Interviewer: The target is the potassium transporter Trk from Bacillota.

Target sequence: MSKSFLIIGLGRFGQSTARMLTTLGHEVLAVDKRADRVSAVKDSVLHAVQADTTDERAVSQLGIRNFDCVVICIGDDIRASVLATVLCREMGAKKIVAKAQDDLHQKLLIKTGADRVVQPEHDGGIRLARSLVSDGVLDALDLSEEYSIHEVPVPRDWVNHSLAQIDVRNRYGLSIIALRRDGHVTVNINPNDPFHTDDSIYLLGDDASLDRFN

Starting minibinder: SEEKEEEIEELEEDLMAWIYAYAFAVAQSQKPAEDEGEEKDNKQFKKLAKRLLKGIEETQEEIEEVKAQ

All structures and binding effects here are model predictions, so experiments might show something different.

Does A17D in the binder make predicted binding stronger or weaker?

Designer: Stronger. Alanine at this position in the first helix rests against the target's K107. Aspartate keeps that contact and adds a salt bridge to the lysine, which probably explains the gain. A17D enters the working design.

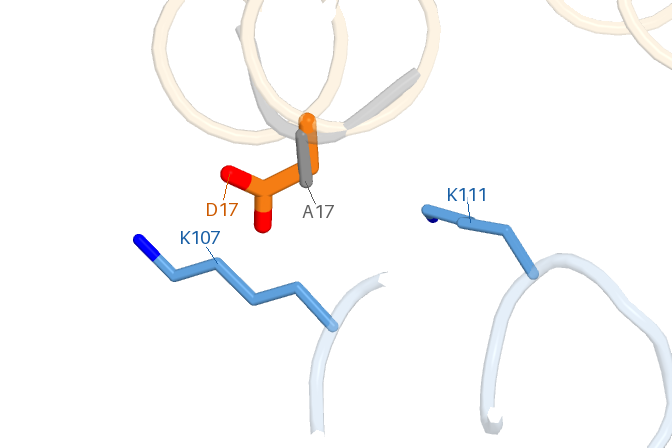
A17D beside target K107 and K111, with the old side chain gray, the new one orange and target residues blue. In every panel, a dashed line is a polar contact in that particular model; the text goes by what most predictions agree on, which may be fewer bonds.

Interviewer: Is a variant with N42R, F45K and L48E predicted to bind more tightly than the working design?

Designer: No, far more weakly, so it is dropped. In the binder's second helix, N42 hydrogen-bonds to target R79, F45 lies against target R79, V82 and L83, and L48 meets target V86 and T112. The variant cannot be placed reliably. Adding charges to a largely nonpolar patch is a plausible cause, though no single substitution can be blamed.

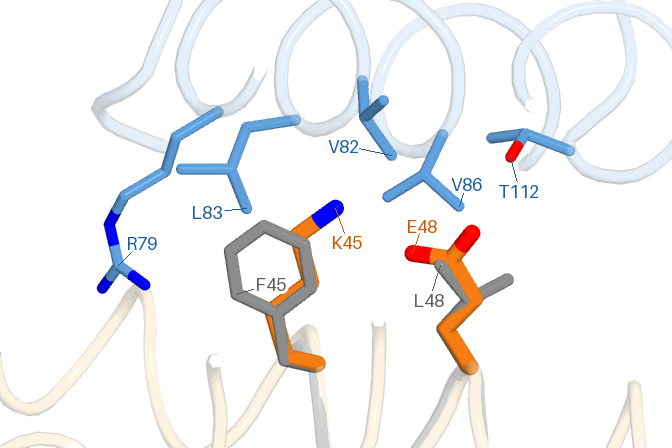
F45K and L48E overlaid on the earlier pose, with target R79, V82, L83, V86 and T112.

Interviewer: Is D17G likely to reinforce the interaction?

Designer: No, it is predicted to undermine it. Glycine gives up the salt bridge to target K107 and only grazes target K111. It also tends to destabilize helices. D17 stays.

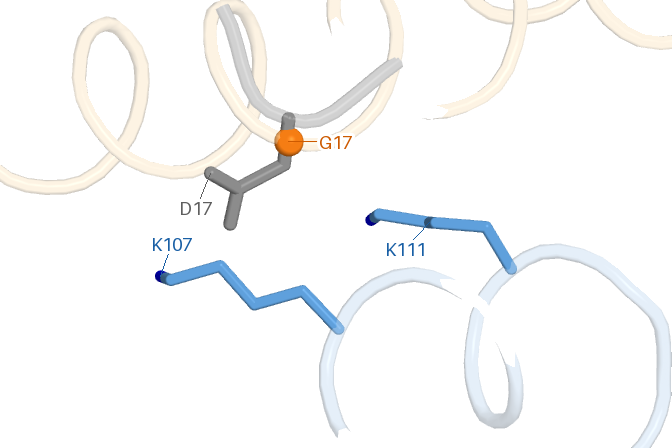
D17G beside target K107 and K111.

Interviewer: How does L52R compare with the working design in predicted affinity?

Designer: It falls far short. This second-helix leucine leans on target K111, and with arginine there is no dependable bound structure. A positive charge so near a lysine is probably unwelcome, and leucine is retained.

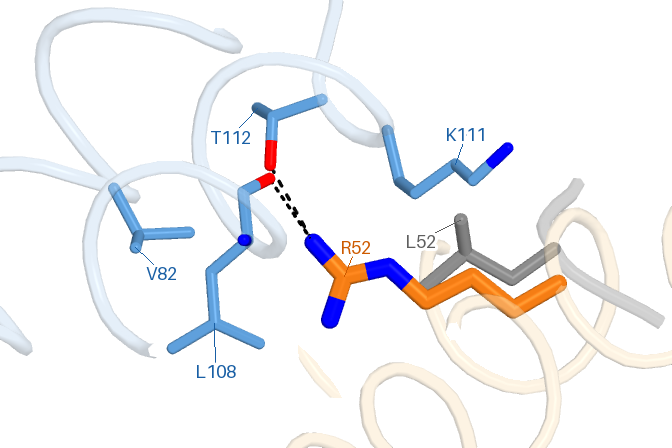
L52R with target V82, L108, K111 and T112.

Interviewer: Which word fits the modelled binding with G37L, stronger or weaker?

Designer: Stronger. The glycine makes no lasting contact, whereas leucine reaches D55 in a target loop, although binder Y20 loses touch with target L108. The added packing may help, and replacing glycine may also steady the second helix. G37L is carried forward.

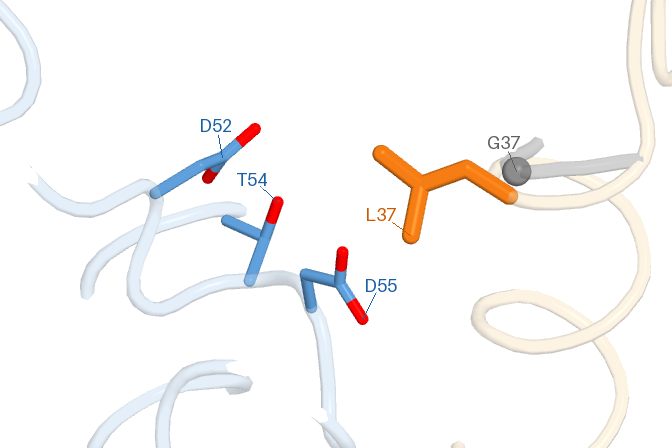
G37L beside target D52, T54 and D55.

Interviewer: Should we expect tighter binding from Q44F?

Designer: No, predicted binding is much weaker. This second-helix glutamine touches target L87 and hydrogen-bonds to target E90. Phenylalanine cannot make that bond and settles against target L83 and V86 instead. Binder K47 also loses its salt bridge to E90, and binder L37 leaves target D55, suggesting that the ring disturbs the helix's fit. Q44 remains.

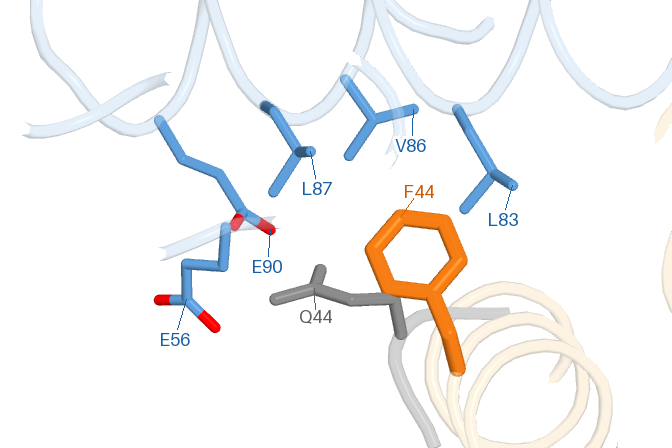
Q44F with target E56, L83, V86, L87 and E90.

Interviewer: Are Y22H, G55E and A68E together likely to reinforce the interaction?

Designer: Yes, the prediction improves, and all three join the working design. Binder position 22 is in the first helix and the other two are in the second, but none steadily touches the target before or after. Elsewhere, binder R51 trades a hydrogen bond to target T112's backbone for a salt bridge with target E90, and binder L52 loses contact with target K111. These shifts do not clearly explain the gain, and no one substitution can take the credit.

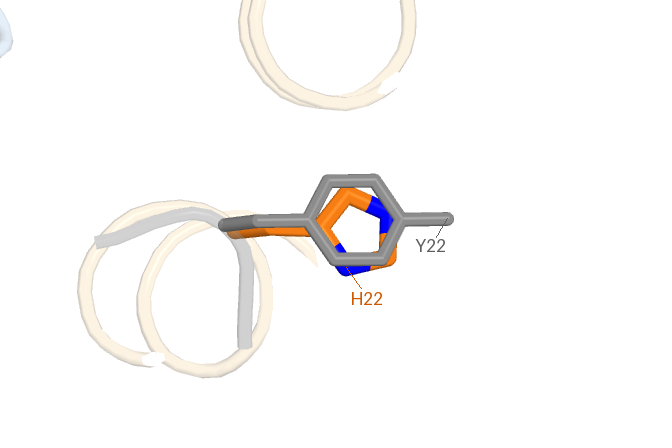
Y22H, with no target residue near enough to be shown.

Interviewer: How does the computed affinity of F45R compare?

Designer: It is far below the working design's, so F45 stays. The ring covers target R79, V82 and L83, while the arginine variant has no trustworthy placement. Arginine presumably sacrifices nonpolar packing and brings a like charge up to R79. This round shows that changing position 45 alone can cause a large predicted loss.

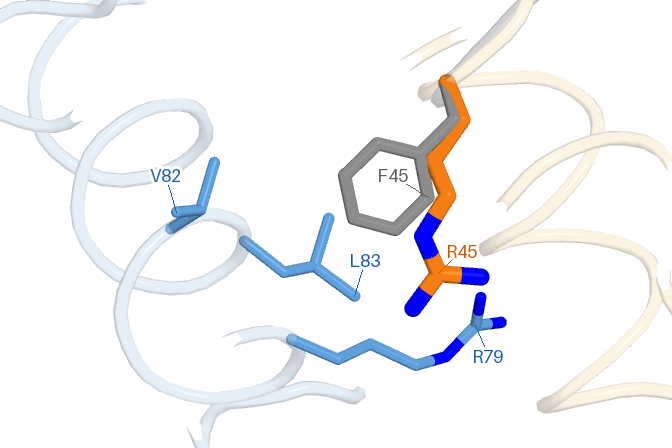
F45R superimposed on the earlier pose, with target R79, V82 and L83.

Interviewer: Stronger or weaker: what is the prediction for D41Q?

Designer: Stronger. The second-helix aspartate sits against target L83. Glutamine preserves that contact and adds hydrogen bonds to target T54 and R79. Its longer, neutral side chain can both donate and accept hydrogen bonds, which seems to suit a spot where polar and nonpolar groups meet. D41Q is adopted.

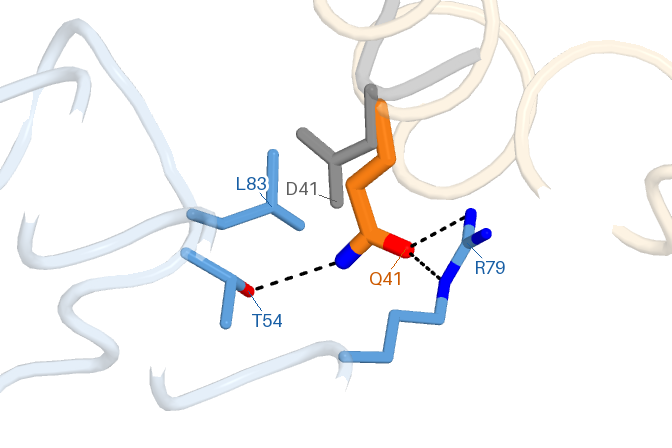
D41Q with target T54, R79 and L83.

Interviewer: Does D17R tighten modelled binding?

Designer: No, it weakens it greatly. Arginine still touches target K107, but the salt bridge gives way to two neighboring positive charges. Attraction has probably become repulsion, and the working design keeps D17.

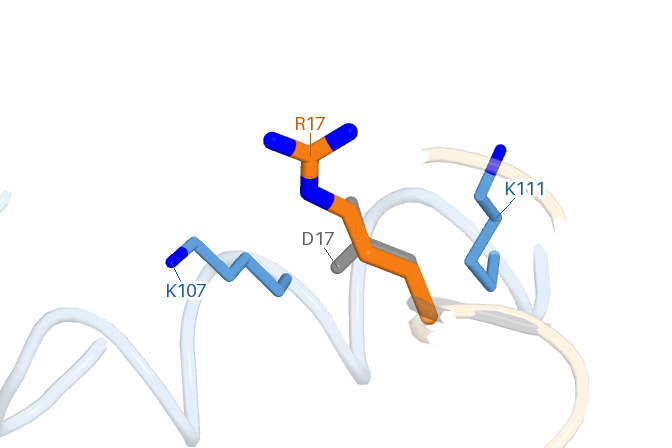
D17R beside target K107 and K111.

Interviewer: Is L37F likely to strengthen the interaction?

Designer: No, it is expected to weaken it. Phenylalanine touches target T54 as well as the D55 that leucine already reaches, so the contacts alone do not explain the loss. The rigid ring may fit this loop less comfortably. L37 is kept.

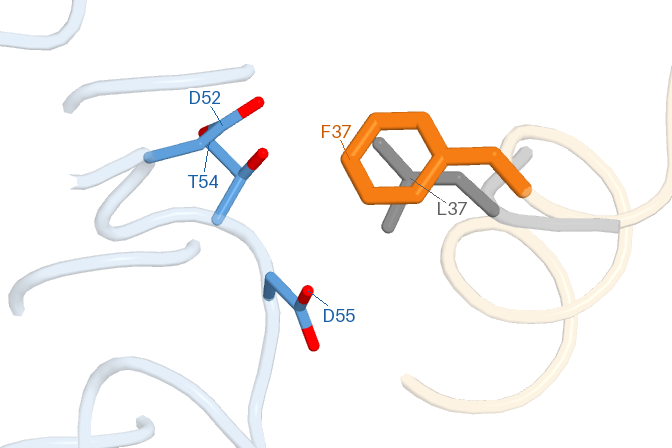
L37F beside target D52, T54 and D55.

Interviewer: And where does L37D stand in predicted affinity?

Designer: Below the working design, so leucine stays again. Aspartate holds no stable contact with the target, and binder Q28 loses its packing against target R79. The target loop carries D52 and D55, which would plausibly repel another acid.

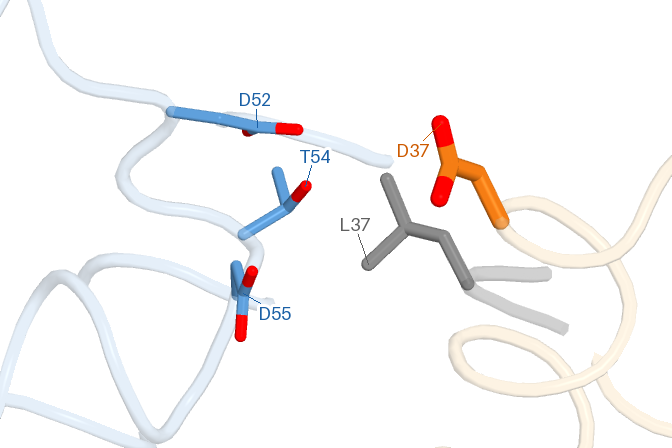
L37D beside target D52, T54 and D55.

Interviewer: With E38F, Q41H and F45H together, is computed binding stronger or weaker?

Designer: Much weaker, and none is kept. Along the binder's second helix, F38 lies against target R79, which E38 only brushes, and makes a backbone hydrogen bond with it. However, H41 keeps the hydrogen bond to target T54 without the one to R79, and H45 no longer reaches target V82. The salt bridge from binder K47 to target E90 also disappears. The losses apparently outweigh the new contacts, but this round cannot separate the substitutions.

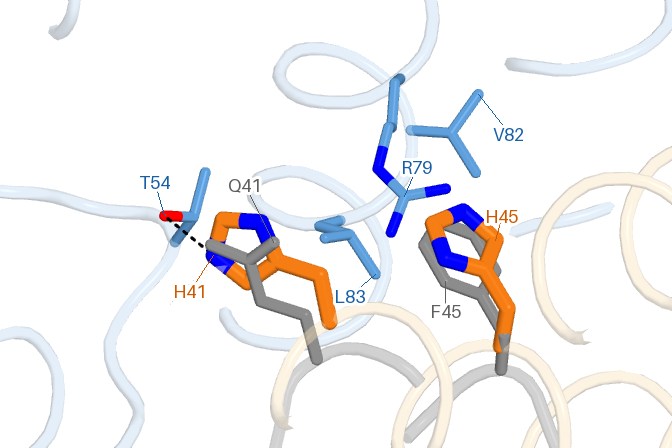
Q41H and F45H with target T54, R79, V82 and L83.

Interviewer: Is Y20L predicted to bind more tightly?

Designer: No, binding is essentially unchanged in the prediction. In the first helix, leucine maintains tyrosine's contact with target L104 and adds one with target K107. That suggests the aromatic ring is dispensable here, but with no gain, Y20 remains.

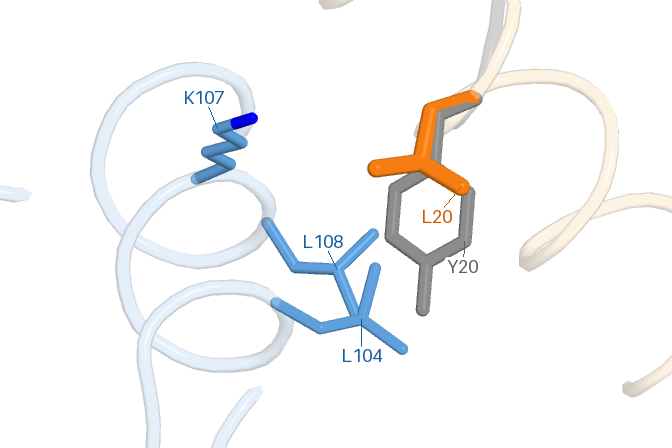
Y20L with target L104, K107 and L108.

Interviewer: Would D17L be expected to reinforce the interaction?

Designer: No, it is predicted to undermine it, and D17 stays. Leucine lies against target K107 and K111 as aspartate does, but cannot form the salt bridge. Taken with alanine, glycine and arginine, this points to negative charge as the useful feature.

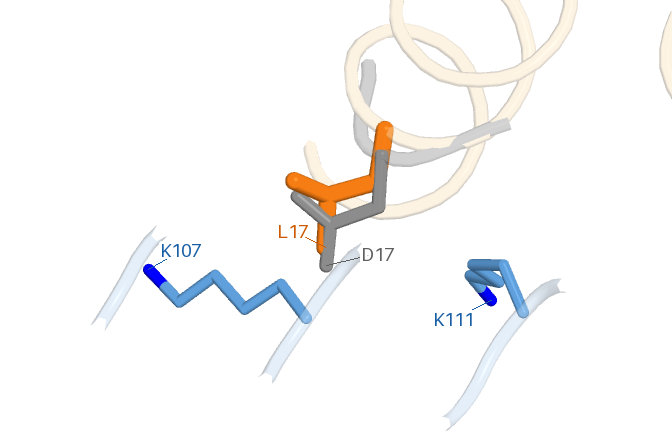
D17L beside target K107 and K111.

Interviewer: How does L48Y measure up in modelled affinity?

Designer: It falls short of the working design. Tyrosine retains leucine's contacts with target V86 and T112 and adds hydrogen bonds to T112, including its backbone. The contacts therefore leave the loss unexplained, though accommodating a larger, more polar group may cost more than those bonds return. L48 is retained.

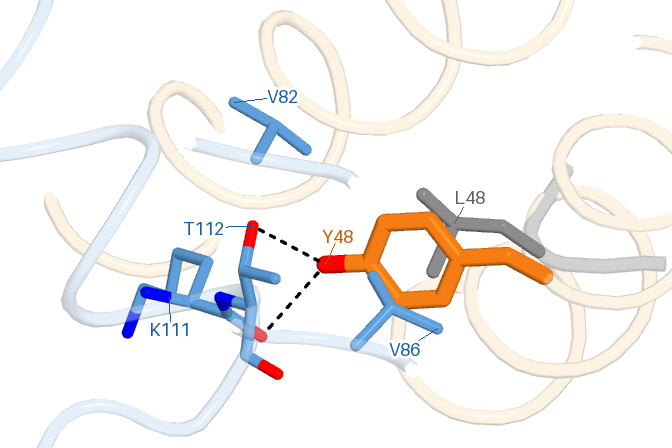
L48Y with target V82, V86, K111 and T112.

Interviewer: Do W18Y, A33E and Q44L make predicted binding stronger or weaker?

Designer: Far weaker, so the set is discarded. In the binder's first helix, W18 rests on target K111, while binder Q44 at this stage hydrogen-bonds to target E56 and touches target L87. Neither replacement keeps a steady contact. Position 33, in the binder's loop, has none either way. Losing the contacts at 18 and 44 is a likely cause, though their shares are unknown.

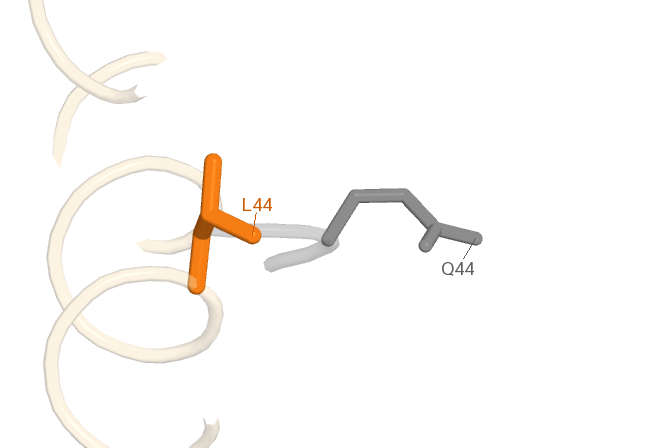
Q44L with the old binder overlaid on the new pose and no target residue near enough to be shown.

Interviewer: Is a variant with Q28S, E38Q and F45L expected to bind more tightly?

Designer: No, its predicted binding is much weaker, and it is set aside. In the binder's first helix, S28 preserves the hydrogen bonds to target R79 but loses glutamine's packing. Binder residue 38 still only skims R79. L45 holds on to target L83 while losing R79 and V82. Smaller side chains probably leave this patch poorly covered, although the effects are not isolated.

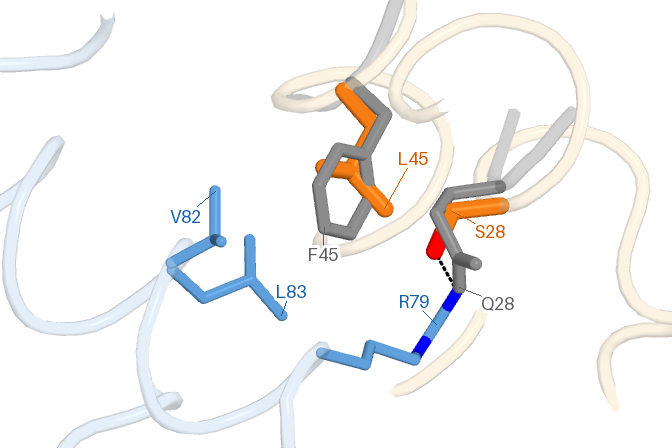
F45L and Q28S with target R79, V82 and L83.

Interviewer: Which design ranks best overall?

Designer: The one carrying A17D, Y22H, G37L, D41Q, G55E and A68E. Its predicted binding is far better than the starting design's, and its interface is modelled with confidence.

Final sequence: SEEKEEEIEELEEDLMDWIYAHAFAVAQSQKPAEDELEEKQNKQFKKLAKRLLKEIEETQEEIEEVKEQ

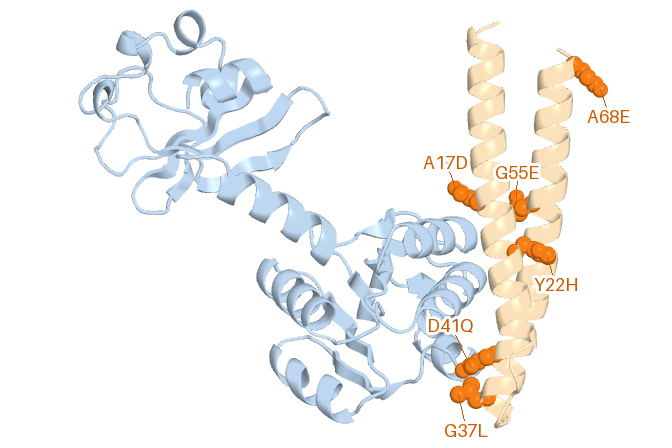
The final complex, with the target pale blue, the binder pale orange and side chains that differ from the start as orange spheres.

Interviewer: What does this target want from a binder?

Designer: The predictions favor a nonpolar center with well-matched polar groups around it. On the binder's second helix, that means phenylalanine at 45 over target R79, V82 and L83, and leucine at 48 against target V86 and T112. Leucine is also preferred at 37, beside target D55, and over arginine at 52. Glutamines at 41 and 44 combine packing with hydrogen bonds. On the first helix, aspartate is favored at 17, opposite target K107, while 20 accepts tyrosine or leucine.

Other modelled contacts are never tested on their own. Binder D14, W18 and A21 engage target K111, and binder F24 covers target I78, V82 and L108. Binder Q28 and N42 hydrogen-bond to target R79, and binder K47 pairs with target E90.

The predictions argue against positive charge at binder positions 17, 45 and 52, an acid at 37, and aromatic rings at 37, 44 and 48, even where the larger side chain makes additional contacts.